Interviewer: The target is a DUF3211 domain-containing protein from Thermofilum sp.

Target sequence: MQNFRLANPEALVDIYRRVAQEAAPAKNVSRGGADLRKLDEAGSNLELVITYVYKPGRFAKEKTVVAVVPVKRAENGVFVGEVGATVIRVLSMKKGNLEEEWSGSLEEAKAQLPEVVGAFEADMEALTKTLSKRS

Starting nanobody, numbered sequentially along the chain: QVQLQESGGGLVQPGGSLRLSCAASGTSSRLFLAGWYRQAPGKERELVASIIGGGNTNYAESVEGRFTISRDNVKNTLYLQMNSLKPEDTAMYYCRDYLAKSWGQGTQVTVSS

Computed backbone of the complex, before any changes:
Amino acid sequence: MQNFRLANPEALVDIYRRVAQEAAPAKNVSRGGADLRKLDEAGSNLELVITYVYKPGRFAKEKTVVAVVPVKRAENGVFVGEVGATVIRVLSMKKGNLEEEWSGSLEEAKAQLPEVVGAFEADMEALTKTLSKRS
Amino acid sequence: QVQLQESGGGLVQPGGSLRLSCAASGTSSRLFLAGWYRQAPGKERELVASIIGGGNTNYAESVEGRFTISRDNVKNTLYLQMNSLKPEDTAMYYCRDYLAKSWGQGTQVTVSS
């Protein structure tokens, strides 16, 4: 999985939203949204947070799947999105509460959530392609 | 570190309305995955309403049609509009940011004649 790079991380969510509109995900997956989180005061460690809504089967509970992509400032000032280091978190309703059911690496999630990981990987490929054209 | 502060609670008569607010500060979280919970005396804390990024909302059956969750991304504030209040809505109301796994301190809502 290729990393993406950009100079201005503030634009990242808007760019993601535009590229994500270009393809429908699998029929049991929809997109929930995206946000950019700042993890330190310096703004050098960010996270791109993307959500999907996943229904694994007709009688199964709907789940919110959260992809957390690290976005870090490199030595040259350009921000690098480390797509391969994505952490996947799965939230579902338990006893009337939205709780984290599972979390793992992108590789671990491929086995359990192939439709969602497929949608995520397609979104990241489109994002990386779009950002490489702007460099 | 997200810091959450609830406000807008109070004493209200049955059938009345209140609007709760939850302000987020500290980190740059925009309450992207967030919700309102409540806890009545002697009961477990329960989910009242949640909102995820992109505006998807979920409600407890007991409040659906009466309560509305919303978010103001400019003010970084989560709201709960509570209409047609009933005595059984009496509880301490808490805001939660799911990504930060943090809670506010709560605001009391009391519905009584």

Designer: All structures here are computed, and calculation rather than measurement decides whether a mutation helps, harms or leaves binding alone.

Interviewer: What does G53R do, in the nanobody's CDR2?

Designer: Predicted binding is much weaker. The glycine only grazes target G32, G33 and T51, and with arginine the model finds no reliable placement for the nanobody. A long, charged side chain may be hard to accommodate there.

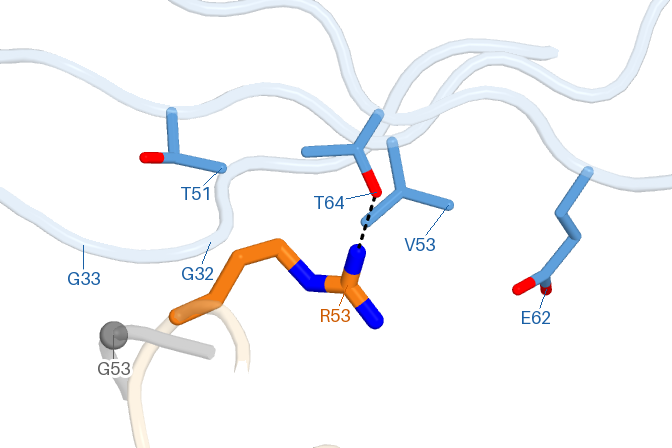
G53R near target G32, G33, T51 and V53, with the old side chain gray, the new one orange and target residues blue. In every panel, a dashed line is a polar contact in that particular model; only those that persist from model to model count as bonds in the text.

Interviewer: And Y98F, in CDR3?

Designer: Predicted binding is essentially unchanged. Either ring rests against target L98, so the tyrosine's hydroxyl seems dispensable. The starting design remains the reference that mutations are made on and compared with.

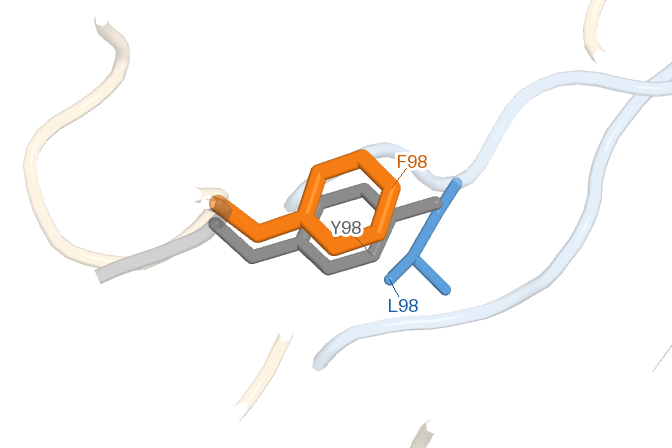
Y98F beside target L98.

Interviewer: What about Y98R at the same position?

Designer: The calculation strongly disfavors it. Tyrosine lies against target L98, whereas arginine leaves the complex without a dependable pose. A charged group is probably a poor substitute for a ring next to leucine.

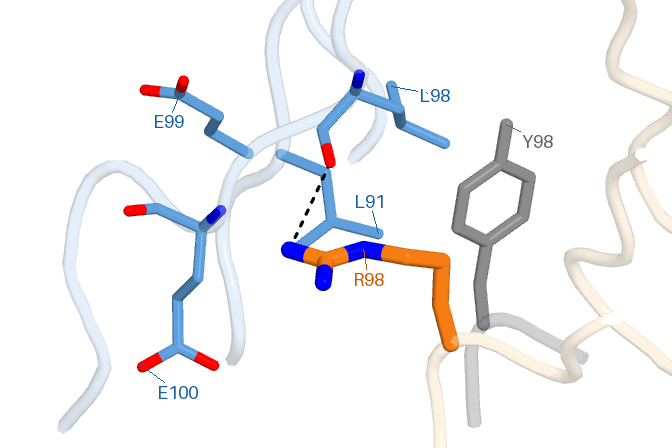
Y98R with target L91, L98, E99 and E100.

Interviewer: How does I52Q fare in CDR2?

Designer: It is less likely to bind, by the model. Isoleucine brushes target V53 and T64, and glutamine adds only faint contact with target G32 and T51. Nanobody R30 gains contact with target D35, while nanobody S28 loses its hydrogen bond to the target's K38 backbone. I suspect this spot prefers a nonpolar side chain.

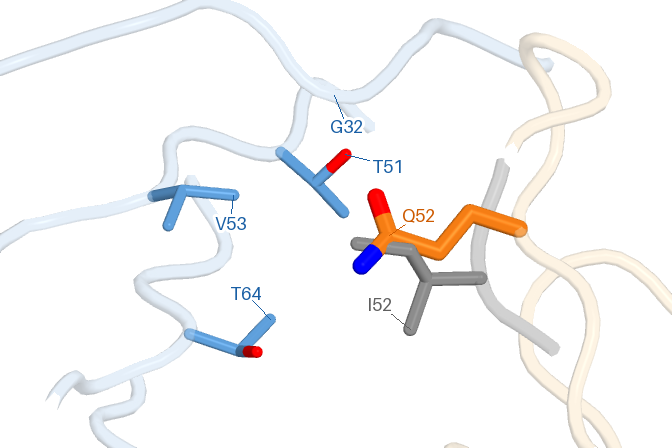
I52Q among target G32, T51, V53 and T64.

Interviewer: What happens with L99Y, in CDR3?

Designer: Predicted binding weakens. Leucine sits against target R37 and V49, but the tyrosine variant cannot be placed with confidence. The larger, rigid ring may not fit, though that is only a guess without a trustworthy pose.

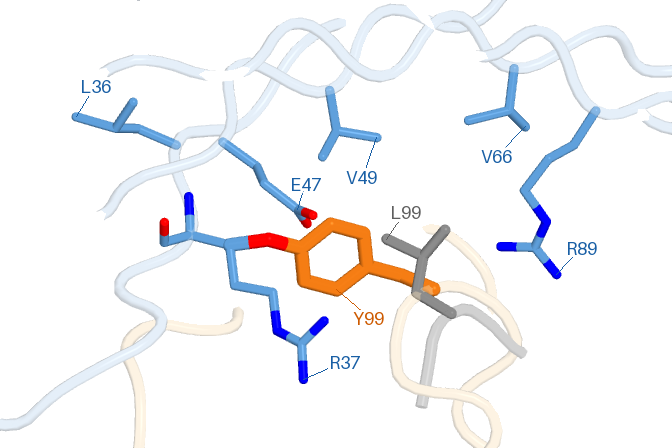
L99Y with target R37, V49 and their neighbors.

Interviewer: Back in CDR2, what about G53D?

Designer: The calculation rates it about level with the reference, which stays. Like glycine, aspartate just skims target G32, G33 and T51. Elsewhere, nanobody K101 gains a salt bridge to target E100 and nanobody T27 meets target L39, while the S28 hydrogen bond goes. Evidently this design can tolerate some side chain at 53.

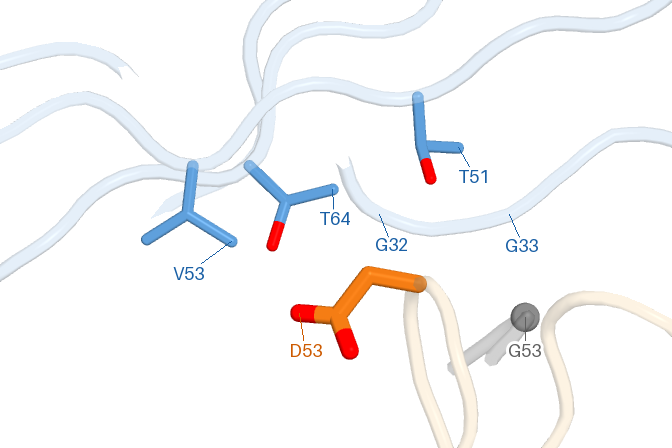
G53D near target G32, G33 and T51.

Interviewer: And next door, G54E?

Designer: Predicted binding is much stronger, and this becomes the reference. Glycine hardly reaches target G32 and G33. Glutamate forms a salt bridge with target R17, lies against G33 and hydrogen-bonds to the A34 backbone, while its own backbone bonds to that of G32. Its negative charge suits the arginine and probably helps anchor the loop. Nanobody T27, R30 and I52 also gain contacts, although the S28 bond is lost.

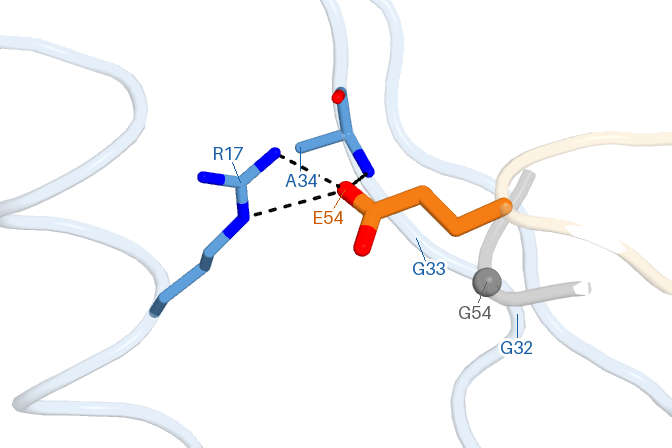
G54E with target R17, G32, G33 and A34.

Interviewer: With E54 in place, what does K101R do in CDR3?

Designer: The calculation favors it, so it joins the reference. Lysine forms a salt bridge with target E100 while sitting near the like-charged target R89. Arginine does both, and also lies against R89. Its flat guanidinium group can stack with another arginine, which may offset the repulsion. Nanobody R96 also gains a hydrogen bond to the target's L98 backbone.

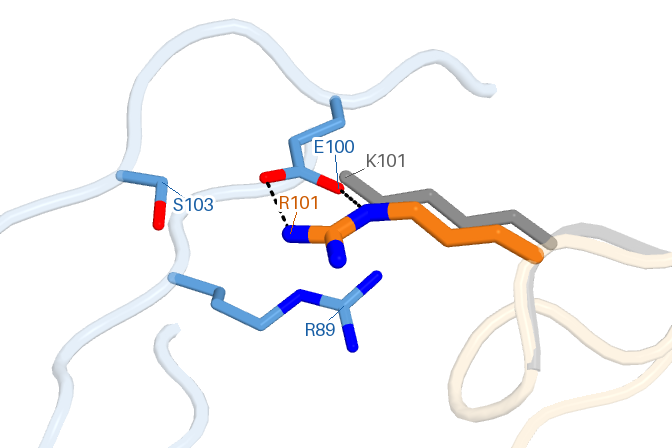
K101R with target R89, E100 and S103.

Interviewer: How does G53R behave on this reference?

Designer: It is far less likely to bind, by the model. Where glycine grazes target G32 and T51, arginine presses against target V53. Nanobody E54 loses its hydrogen bond to target A34, and R96 its bond to target L98. The new side chain may push the neighboring glutamate out of position.

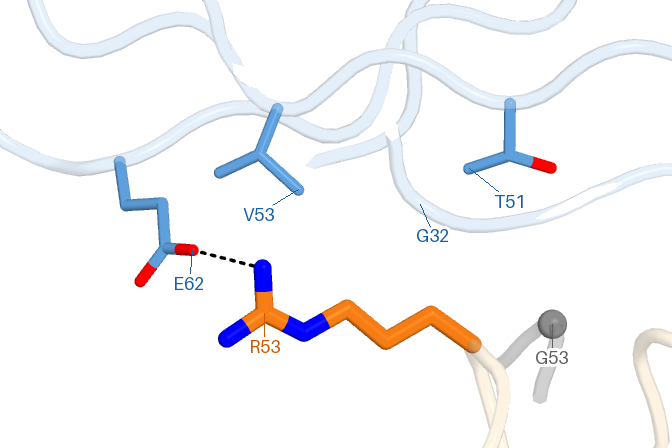
G53R near target G32, T51, V53 and E62.

Interviewer: What about reversing a charge with R101D?

Designer: Predicted binding is weaker. Arginine engages target R89 and E100, but aspartate holds no lasting contact with the target. One might expect R89 to attract it, yet it is probably too short, and E100 would repel it. Nanobody L33 also loses contact with target V66.

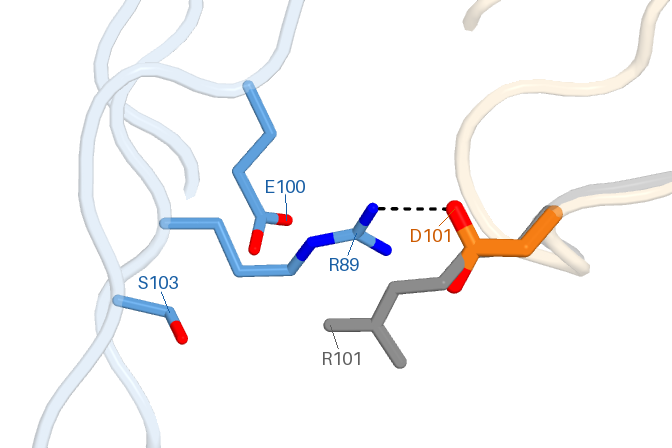
R101D with target R89, E100 and S103.

Interviewer: And E54I, in CDR2?

Designer: It is heavily disfavored by the calculation. Isoleucine keeps the backbone bond to target G32 but gives up the R17 salt bridge, the G33 contact and the A34 hydrogen bond. That suggests the benefit at 54 comes from glutamate's carboxylate and reach, which a nonpolar branch cannot supply.

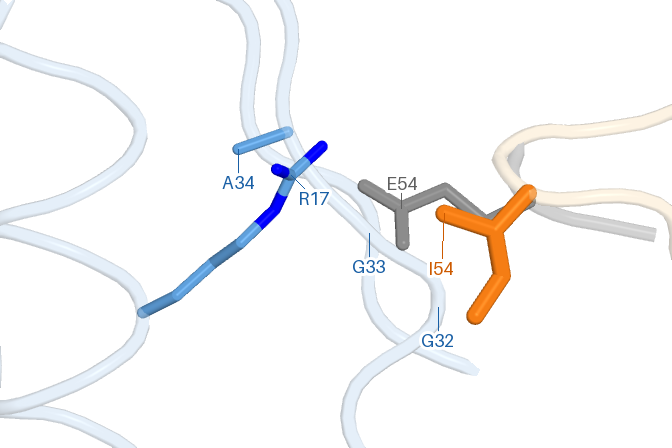
E54I with target R17, G32, G33 and A34.

Interviewer: What does a small mutation like G53A do?

Designer: Predicted binding falls sharply. Alanine makes firmer contact with target G32 than glycine does, but the bonds from nanobody E54 to target A34 and from R96 to target L98 disappear. Aspartate was tolerated here before E54 arrived, so my inference is that the loop needs glycine's small size or flexibility once E54 is anchored.

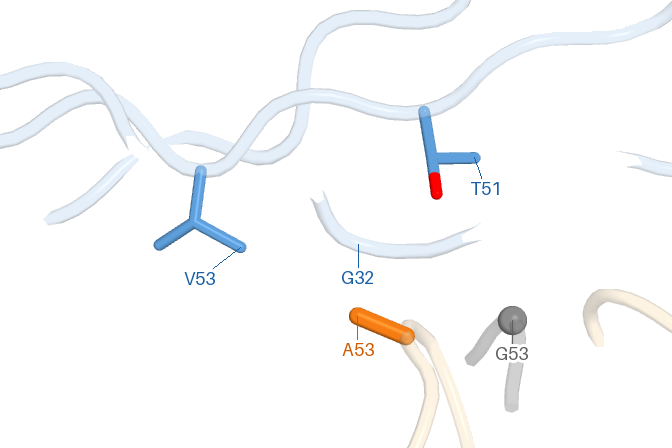
G53A near target G32, T51 and V53.

Interviewer: What about R96S, in CDR3?

Designer: The model makes it much less likely to bind. Arginine bonds to the target's L98 backbone and forms a salt bridge with target E99, while the short serine keeps no stable contact. The surroundings shift too: nanobody Y98 parts from target L98 and R89 and bonds to E100 instead, and framework L47 switches its hydrogen bond from target N97 to G96. The arginine may help keep this region aligned.

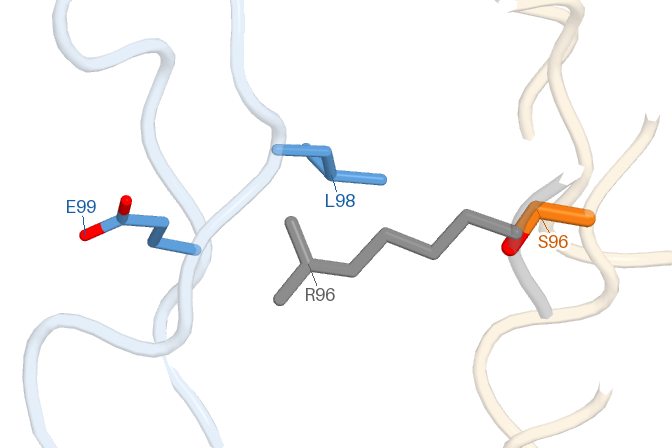
R96S beside target L98 and E99.

Interviewer: How does Y98G turn out?

Designer: Much weaker binding is predicted. The backbone still bonds to target R89, but the ring's contacts with target L91 and L98 vanish, presumably leaving those leucines poorly covered. Hydrogen bonds from nanobody L47, E54 and R96 go as well.

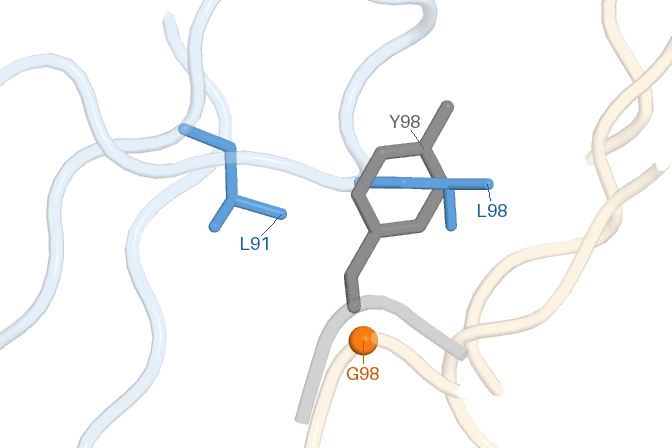
Y98G beside target L91 and L98.

Interviewer: And R101P?

Designer: The calculation disfavors it by a wide margin. Proline loses arginine's contacts with target R89 and E100. Nanobody Y98 also slips off target L91, and L47 and R96 lose hydrogen bonds. Besides lacking charge, proline restricts the backbone and may distort CDR3.

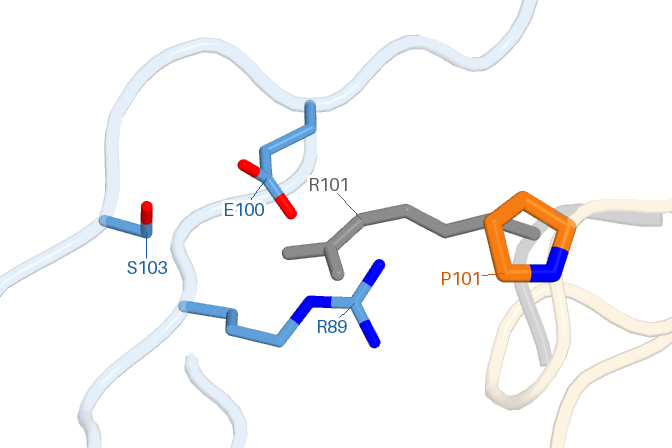
R101P with target R89, E100 and S103.

Interviewer: What happens with Y98M?

Designer: It is much less likely to bind, according to the model. Methionine retains the backbone bond to target R89 and the contact with target L98, but loses tyrosine's contact with L91. Since phenylalanine was tolerated earlier, while arginine, glycine and methionine are not, an aromatic ring seems to matter beyond hydrophobicity alone.

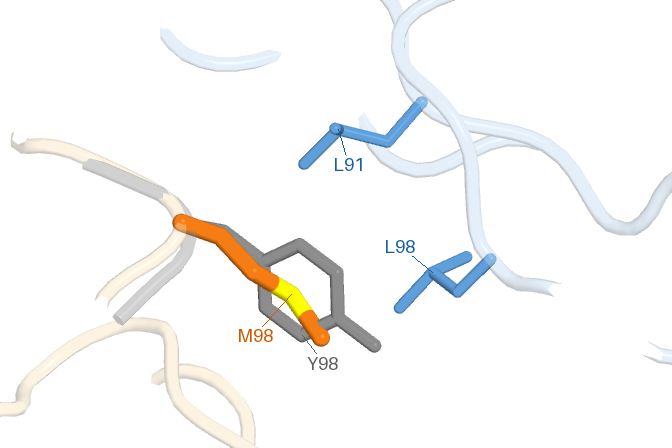
Y98M beside target L91 and L98.

Interviewer: What does I52L do in CDR2?

Designer: Predicted binding is stronger, and it becomes the reference. In the preceding reference, isoleucine rests against target L98. Leucine keeps that contact and also reaches target T64, perhaps because it branches farther from the backbone. The hydrogen bond from nanobody R96 to target L98 is lost here too, so that loss alone cannot explain the setbacks in other rounds.

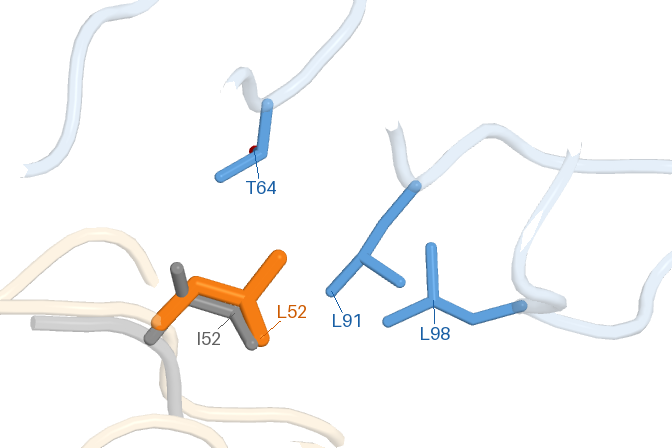
I52L with target T64, L91 and L98.

Interviewer: Which design is best overall?

Designer: The one carrying G54E, K101R and I52L. Its predicted binding is far stronger than that of the starting nanobody, and its interface is modelled with confidence.

Final sequence: QVQLQESGGGLVQPGGSLRLSCAASGTSSRLFLAGWYRQAPGKERELVASILGEGNTNYAESVEGRFTISRDNVKNTLYLQMNSLKPEDTAMYYCRDYLARSWGQGTQVTVSS

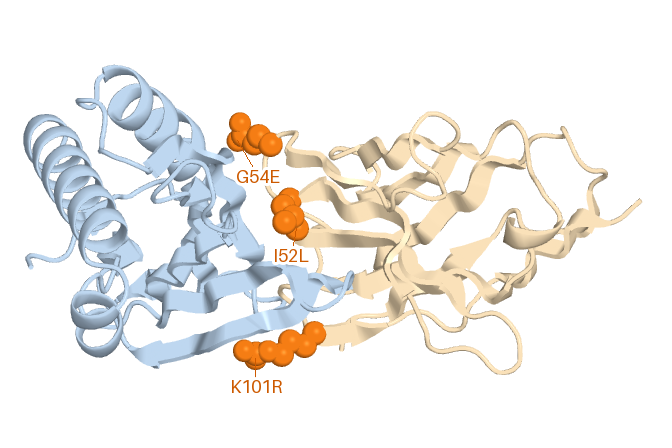
The whole final complex, with the target pale blue, the nanobody pale orange and side chains that differ from the start as orange spheres.

Interviewer: So what does this target want from a binder?

Designer: The predictions favor nonpolar cover for its strands, combined with well-placed charges. On the nanobody, that means glutamate at 54 for target R17 and the A34 backbone, and arginine at 101 for target E100 and R89. They also favor an aromatic ring at 98 over target L91 and L98, leucine at 52 against target T64 and L98, and leucine at 99 against target R37 and V49. Glycine at 53 and arginine at 96 are worth keeping, although R96 has no clear target contact in the final model.

Nanobody F32 lies across target G33 to D35, V49 and T51, and R30 forms a salt bridge with target D35. Nanobody L33, Y37 and L47 contribute too, but none of these positions is mutated, so their preferences are unknown.

The predictions argue against arginine or alanine at 53 beside E54, glutamine at 52, isoleucine at 54, serine at 96, non-aromatic residues at 98, tyrosine at 99, and aspartate or proline at 101.